# Shaping a minibinder for a mosquito MaoC-like protein

The target was a MaoC-like domain-containing protein from Culicidae.

Target sequence: MLRILHIRRISTGSRNVPSVGTVISLFRTFRDEDLRQFVALTGDHNPIHATNRGMKSDTVNGSDEVFVNGAFLNAVIAGIIGTNFPGFVVTTQSFRFPNRCQLHQEVQFSVRVEELRKVVTVSYESKQSDRIVFEGTAKLFAVRK

Starting minibinder, 63 residues: MIEIKITMIDENKAAIEVFEIELDKDGKTTKSKLIFKAKGSQDEIERAFNASSQAAEKYLDNQ

Computed backbone of the complex, before any changes:
Amino acid sequence: MLRILHIRRISTGSRNVPSVGTVISLFRTFRDEDLRQFVALTGDHNPIHATNRGMKSDTVNGSDEVFVNGAFLNAVIAGIIGTNFPGFVVTTQSFRFPNRCQLHQEVQFSVRVEELRKVVTVSYESKQSDRIVFEGTAKLFAVRK
Amino acid sequence: MIEIKITMIDENKAAIEVFEIELDKDGKTTKSKLIFKAKGSQDEIERAFNASSQAAEKYLDNQ
């Protein structure tokens, strides 16, 4: 379920973007089906993301934990940026994964506007409770025309 | 921890850099060591990002 907070907007040249200090938040809980669809679309077969890993093994401590892909977390952040900064492209982005992201537990995605100059700078984080599972910064540049 | 940086060179090419970093209590980087760098097509850099993000996740297993 997506929850979007109120966002104050300003004009920046030919763009209408959130003001400095604005935080855009989105809440999402990932299901097994979401991970399976993402794997099917991207081809990421890393076994730590396989939802059926622990169900098919009779061995002790086979595939015990299923985590949400870092690439999937980034796809959500990219969607927030794309929606709120139309006509901008990301020219530089940093990515950190301080903790694993658990399946079936709500993730809060947050994007904060740090600077609105020639280059727009945002910082972002995703957390479960008080645990940060994804964070970084991005620099955005307006595409001419 | 592992930090990944991606920079667009042009519409078809990008660069990826992977760092081993240390942070202080405020989240500021106190140490940074480049451990991998590559340039390539968008597809090549996407593959490198996926591998690097998986490696970053595995890095947590050693904590």

All structures and outcomes here were computed by a prediction model, and none was measured.

## The binder's helix beside target H49 and R100

The first candidate carried the swaps K5H/E57D/D61A. K5, on the binder's first strand, only grazed target Q93 and S94. On the helix, E57 lay against target I48 and R100 and hydrogen-bonded to H49 and the G70 backbone, while binder D61 formed a salt bridge with R100.

Predicted binding was improved, and this design became the template for further swaps. H5 settled against target S94. D57 kept the bonds to H49 and G70 and touched N69, despite the like charge of target D44 nearby. A61 traded the salt bridge for contact with target I48 and F67. Shorter side chains may have let the helix fit more snugly, though no single swap could be credited.

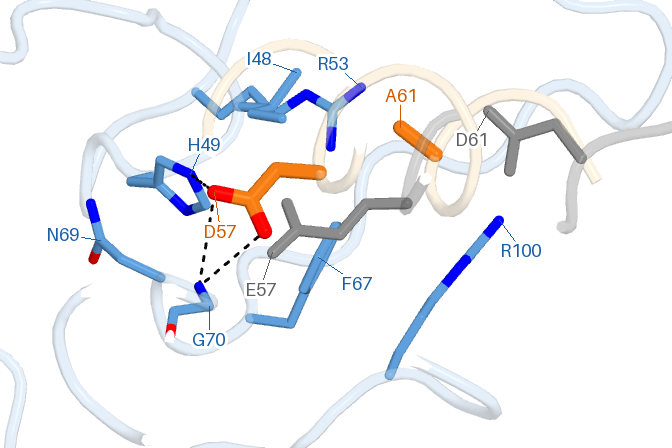
E57D and D61A near target H49, F67, G70 and R100, with old side chains in gray, new ones in orange and target residues in blue. Each close-up shows one of several predicted models, with close polar atoms joined by dashes; the text follows the consensus of the predictions, so the two can differ.

Next came A56L/K58T/Q63F. Binder A56 rested on target F97, K58 brushed I48, and the backbone of Q63, at the chain's end, hydrogen-bonded to R100. Predicted binding was greatly reduced, and the binder could not be placed reliably. Leucine may have been too large for the space beside F97, but the other swaps could also have been responsible.

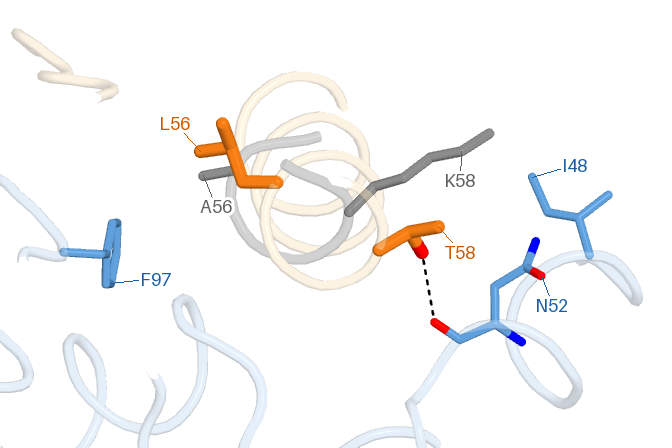
K58T and A56L with target I48, N52 and F97.

D57W changed only the helix aspartate that bonded to target H49 and G70. The result was a large reduction in predicted binding. Tryptophan lay against target H49, F67 and R100, but the aspartate's hydrogen bonds were gone, and binder L60 and A61 lost contact with F67. This polar site seemed to suit a compact hydrogen-bond acceptor better than a bulky ring.

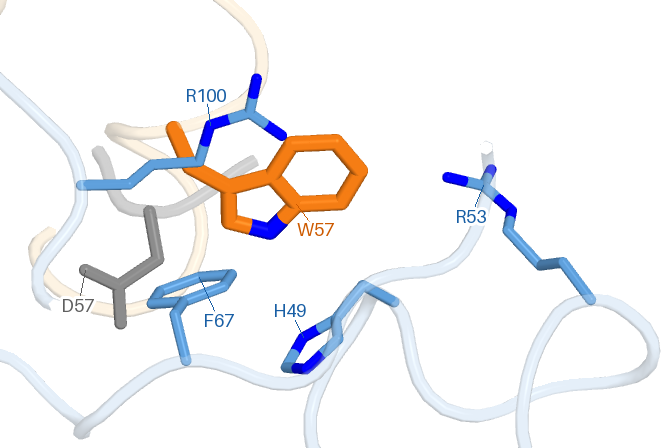
D57W beside target H49, F67 and R100, with the old binder laid onto the new pose.

In I6L/D57A/K58Y, the same aspartate changed along with K58, which skimmed target I48, and I6, which paired with the backbone of target Q93 and touched F95. Predicted binding was sharply reduced, with no dependable arrangement of the complex. Alanine cannot make the aspartate's side-chain hydrogen bonds, a plausible cause that this combination did not isolate.

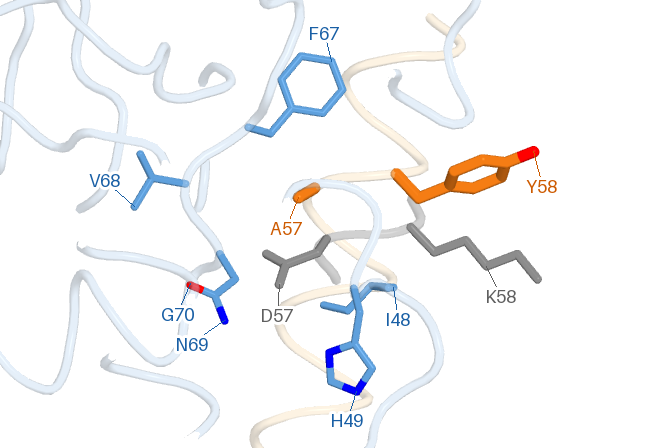
D57A and K58Y near target I48, H49, N69 and G70.

L60E/Q63Y replaced a helix leucine nestled among target F67, F97, N99 and R100, plus the terminal glutamine whose backbone bonded to R100. This pair greatly reduced predicted binding. E60 scarcely reached R100, Y63 found no lasting partner, and binder D57 lost its hold on N69 and G70. A carboxylate was probably a poor substitute for leucine between two aromatic rings, even with an arginine close by.

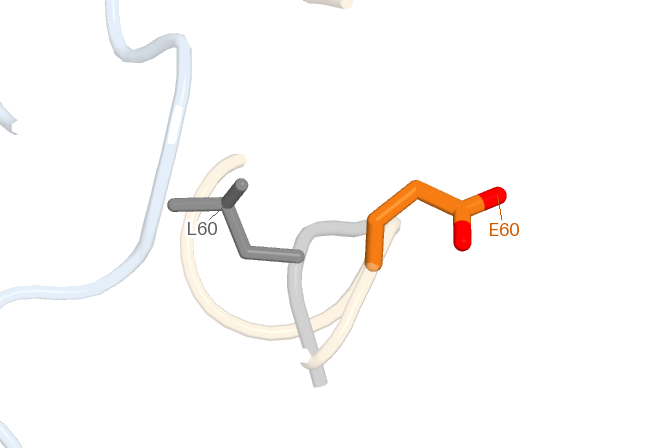
L60E, with the old binder laid onto the new pose.

K58I/L60Y exchanged that same nestled leucine and the lysine at the edge of target I48. Predicted binding was strongly reduced, and the model found no convincing placement. Tyrosine's rigid ring and polar tip may have fitted badly in the leucine's space, although K58I could have contributed.

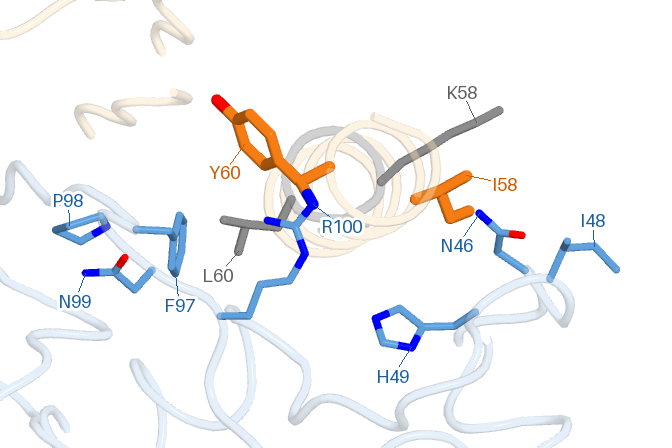
L60Y and K58I with target I48, F97, N99 and R100.

## Around target F95 and F97

S53I altered a helix serine that made only glancing contact with target A71. Predicted binding was improved, and the candidate became the template. Isoleucine reached target G70, A71, F95 and F97, suggesting that it filled a hydrophobic hollow that the small, polar serine had left open. Contacts shifted elsewhere too: binder H5 gained a hydrogen bond to S94 and L23 met R96, while binder I4 lost F97 and I6 moved from F95 to Q93.

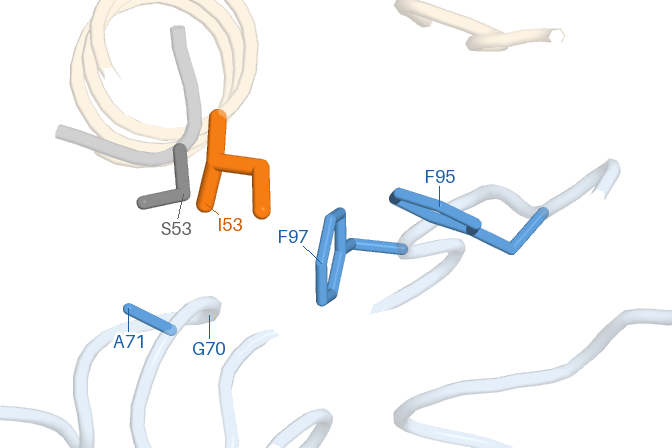
S53I among target G70, A71, F95 and F97.

M8L/A56T changed a strand methionine that touched target T91 and paired with its backbone, together with the helix alanine facing F97. A large reduction in predicted binding followed. Both new residues kept their predecessors' contacts, so the contacts offered no clear explanation. Threonine is less suited to a helix than alanine, but its effect was not separated from that of M8L.

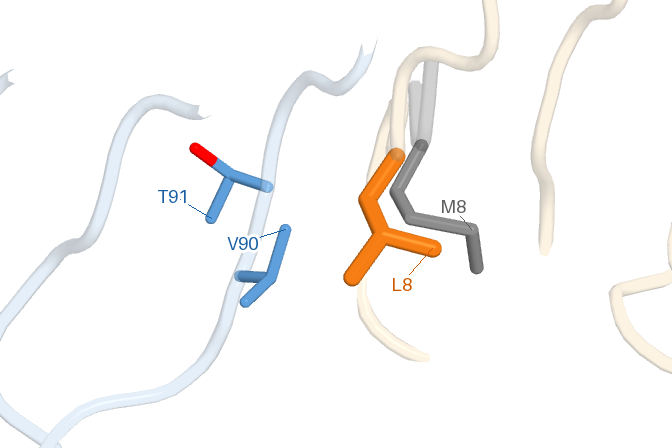
M8L beside target V90 and T91.

M1V/E3N/I53V spanned strand and helix. Binder M1 lay on target R96 and P98, E3 formed a salt bridge with R96, and I53 occupied the hollow by F95 and F97. Predicted binding was greatly reduced, leaving the binder's position uncertain. The swaps removed a charge and shortened two hydrophobic side chains, and any of these losses might have mattered.

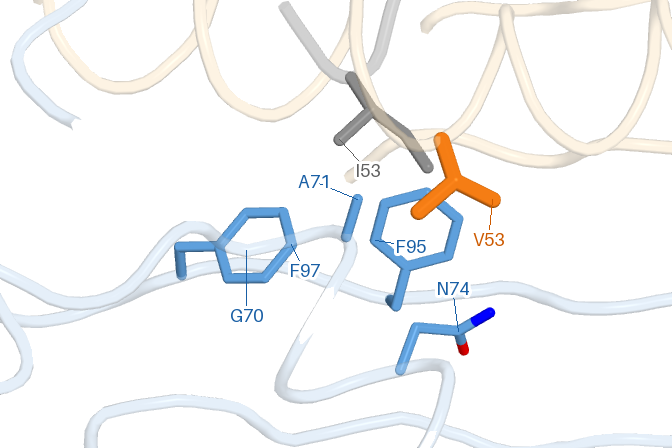
I53V with target G70, A71, F95 and F97.

## The helix along the target's loops

Q54F/A61L replaced a glutamine that touched target P47 and an alanine that sat against F67, its backbone bonded to R100. Predicted binding was reduced. F54 merely brushed target P47 and I48, whereas L61 kept the alanine's contacts and added target M55, K56 and S57. Extra contact did not make a better design, perhaps because the phenylalanine was left with little to cover it.

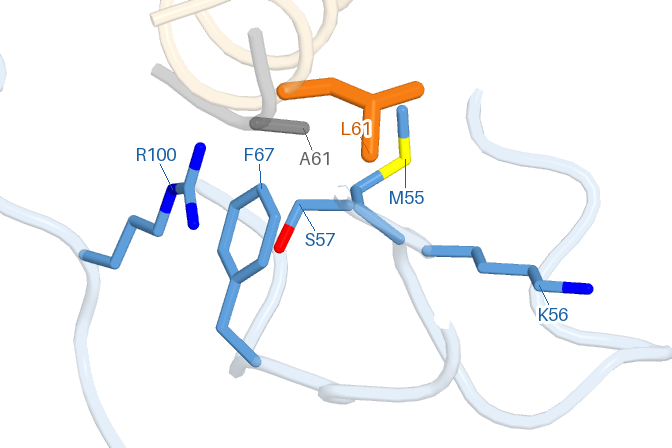
A61L near target M55, K56, S57, F67 and R100.

A61D returned the alanine beside target F67 to the starting aspartate. On its own, this swap greatly reduced predicted binding. The salt bridge with R100 came back, but the contact with F67 disappeared, and binder D57 lost touch with N69. A small nonpolar group beside F67 appeared to be worth more here than a charge pair.

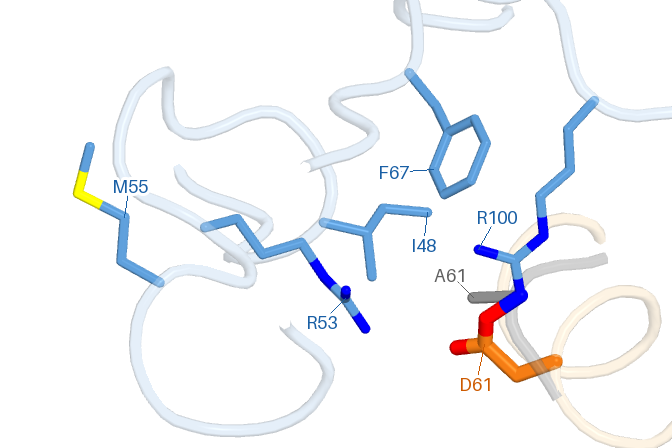
A61D with target I48, F67 and R100.

H5K/Q54E changed the strand histidine that hydrogen-bonded to target S94 and the helix glutamine next to P47. Predicted binding was essentially unchanged, so the template was kept. K5 still touched S94 without the hydrogen bond, E54 sat near the like charge of target D44, and binder T29 gained a bond to R96. Either both positions were fairly tolerant or the effects cancelled out.

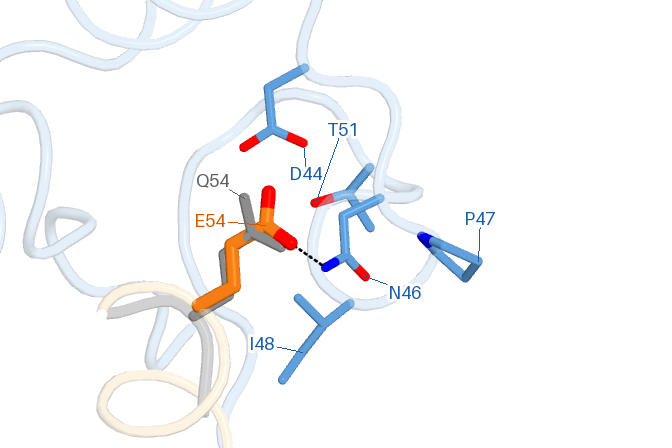
Q54E near target D44, N46 and P47.

## The paired strands and the neighboring helix

I6V/F49Q involved a strand isoleucine that met target Q93 through both packing and backbone pairing, and a helix phenylalanine that leaned on target F95. The pair improved predicted binding and was carried forward in the template. V6 kept only the backbone bond, and Q49 still lay against F95. No new contact explained the gain, and it could not be assigned to either swap alone.

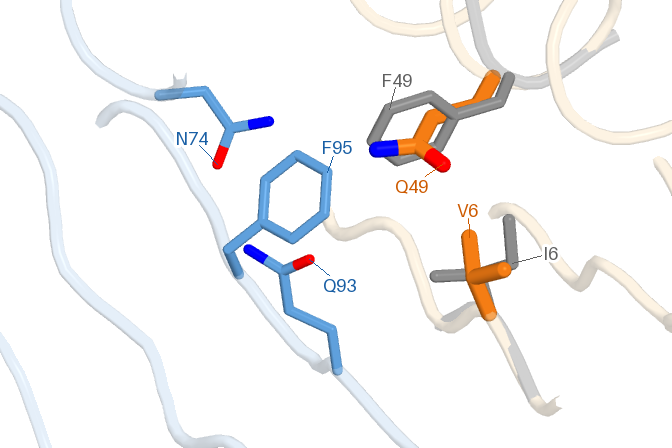
I6V and F49Q with target N74, Q93 and F95.

At the start of the strand, I2E/E3Q replaced an isoleucine that lightly touched target F95, R96 and F97, and the glutamate paired with R96. Predicted binding was steeply reduced, and no trustworthy complex emerged. Glutamine cannot form the salt bridge, and a charge at position 2 may have unsettled the strand.

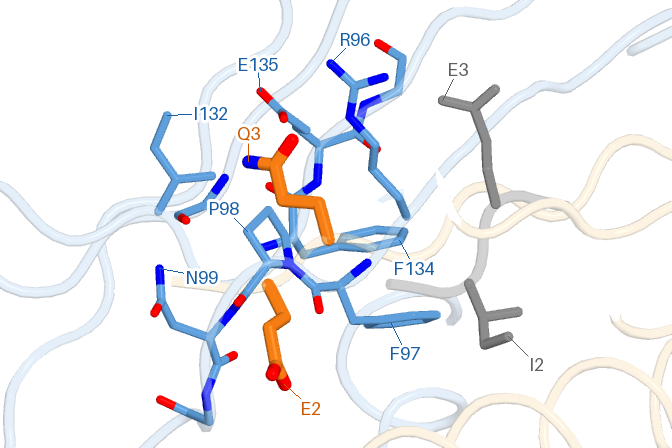
E3Q and I2E near target R96, F97 and P98, with the variant laid onto the earlier design's pose.

K25E/K39I/A61D combined swaps at two lysines, one in a loop and one on the third strand, with a swap at the alanine against target F67. Neither lysine had a consistent target partner. Predicted binding was greatly reduced. E25 and I39 stayed out of the interface, while D61 again exchanged F67 for a salt bridge with R100, and binder L60 also lost F67. Given its earlier effect alone, A61D was the likeliest cause.

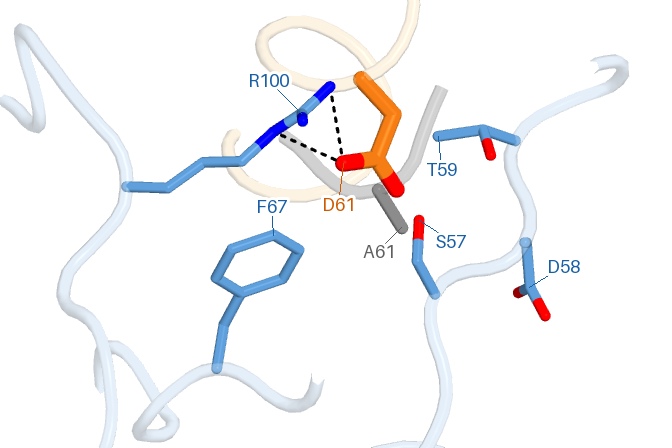
A61D beside target S57, D58, T59, F67 and R100.

D57R/K58L changed the aspartate bonded to target H49 and G70 and the lysine grazing I48. The candidate's predicted binding was much reduced, and its docking was unresolved. Arginine put a long, positive hydrogen-bond donor where a short acceptor had been. That probably mismatched the site, though K58L was not tested separately.

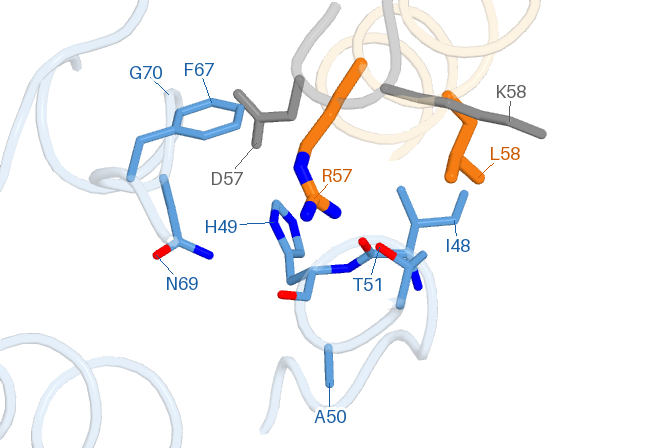
D57R and K58L near target I48, H49, N69 and G70, with the variant laid onto the earlier design's pose.

## Side chains of the binder's sheet

I2G removed a side chain that had only slight contact with target F95, R96 and F97. Predicted binding was greatly reduced, and the model could not settle on a placement. Such faint contacts hardly accounted for the loss. Isoleucine favors strands and may have braced the binder's own fold, which flexible glycine would do poorly.

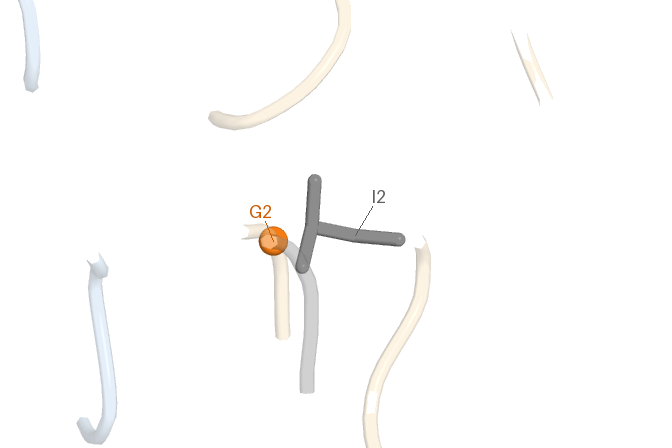
I2G on the binder's first strand.

I2S put serine in place of the same isoleucine at the fringe of target F95 to F97. Here too predicted binding was greatly reduced, without a reliable bound structure. Serine, glycine and the earlier glutamate all lack hydrophobic bulk, which fitted the idea that I2 held the strand in position for pairing.

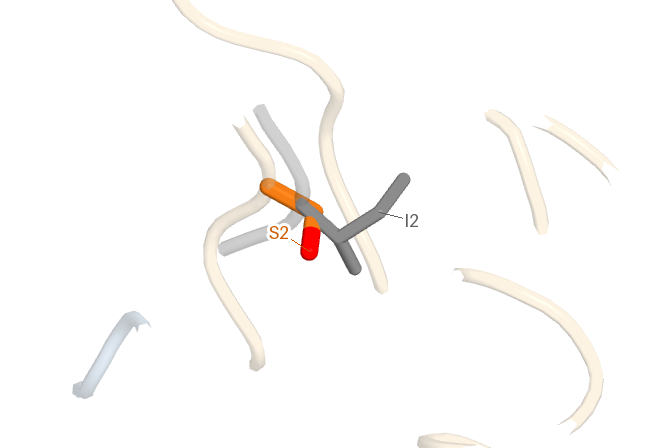
I2S, with the variant laid onto the earlier design's pose.

V6I/I21V lengthened the valine whose backbone paired with target Q93 and shortened a second-strand isoleucine resting on R96. Predicted binding was about unchanged, and the template stayed. I6 kept the backbone bond, while V21 made no regular contact with the target. The pairing at position 6 seemed to accept either branched side chain.

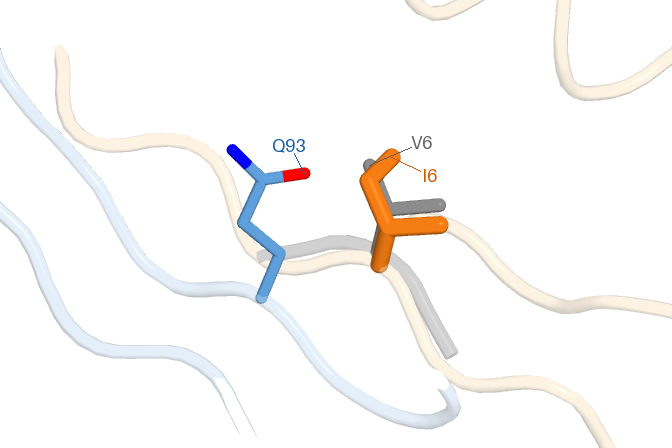
V6I beside target Q93.

## The whole interface

The best design carried K5H/I6V/F49Q/S53I/E57D/D61A, and its predicted binding was greatly improved over the start, with a confidently modelled interface.

Final sequence: MIEIHVTMIDENKAAIEVFEIELDKDGKTTKSKLIFKAKGSQDEIERAQNASIQAADKYLANQ

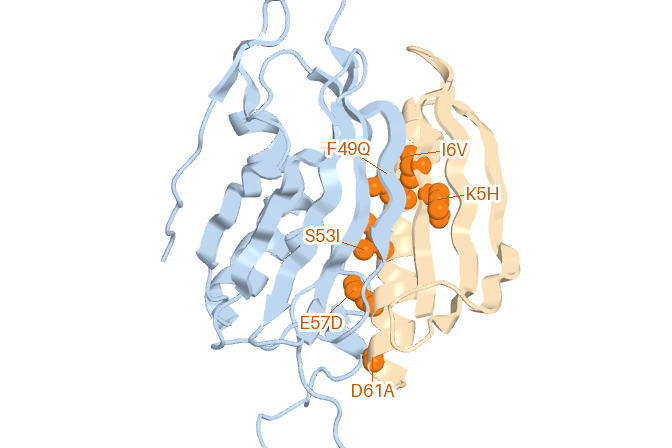
The final complex, with the target in pale blue, the binder in pale orange and side chains that differ from the start as orange spheres.

The predictions favored a binder that held this target with both a strand and a helix. Binder positions 4, 6 and 8 paired through their backbones with target F95, Q93 and T91. Acidic E3 and hydrophobic M1, I21 and L23 gathered around target R96. Position 2 appeared to need a hydrophobic, strand-forming residue despite making little contact.

On the helix, the predictions favored isoleucine at 53 against target F95 and F97, a short acceptor such as aspartate at 57 for H49 and G70, leucine at 60 between F67 and F97, and alanine at 61 beside F67. Binder position 49 did not need an aromatic ring.

The clearest things to avoid, each tested alone, were glycine or serine at 2, tryptophan at 57 and aspartate at 61. Candidates that enlarged A56, replaced L60 or neutralized E3 also had much weaker predicted binding, though those swaps always came with others.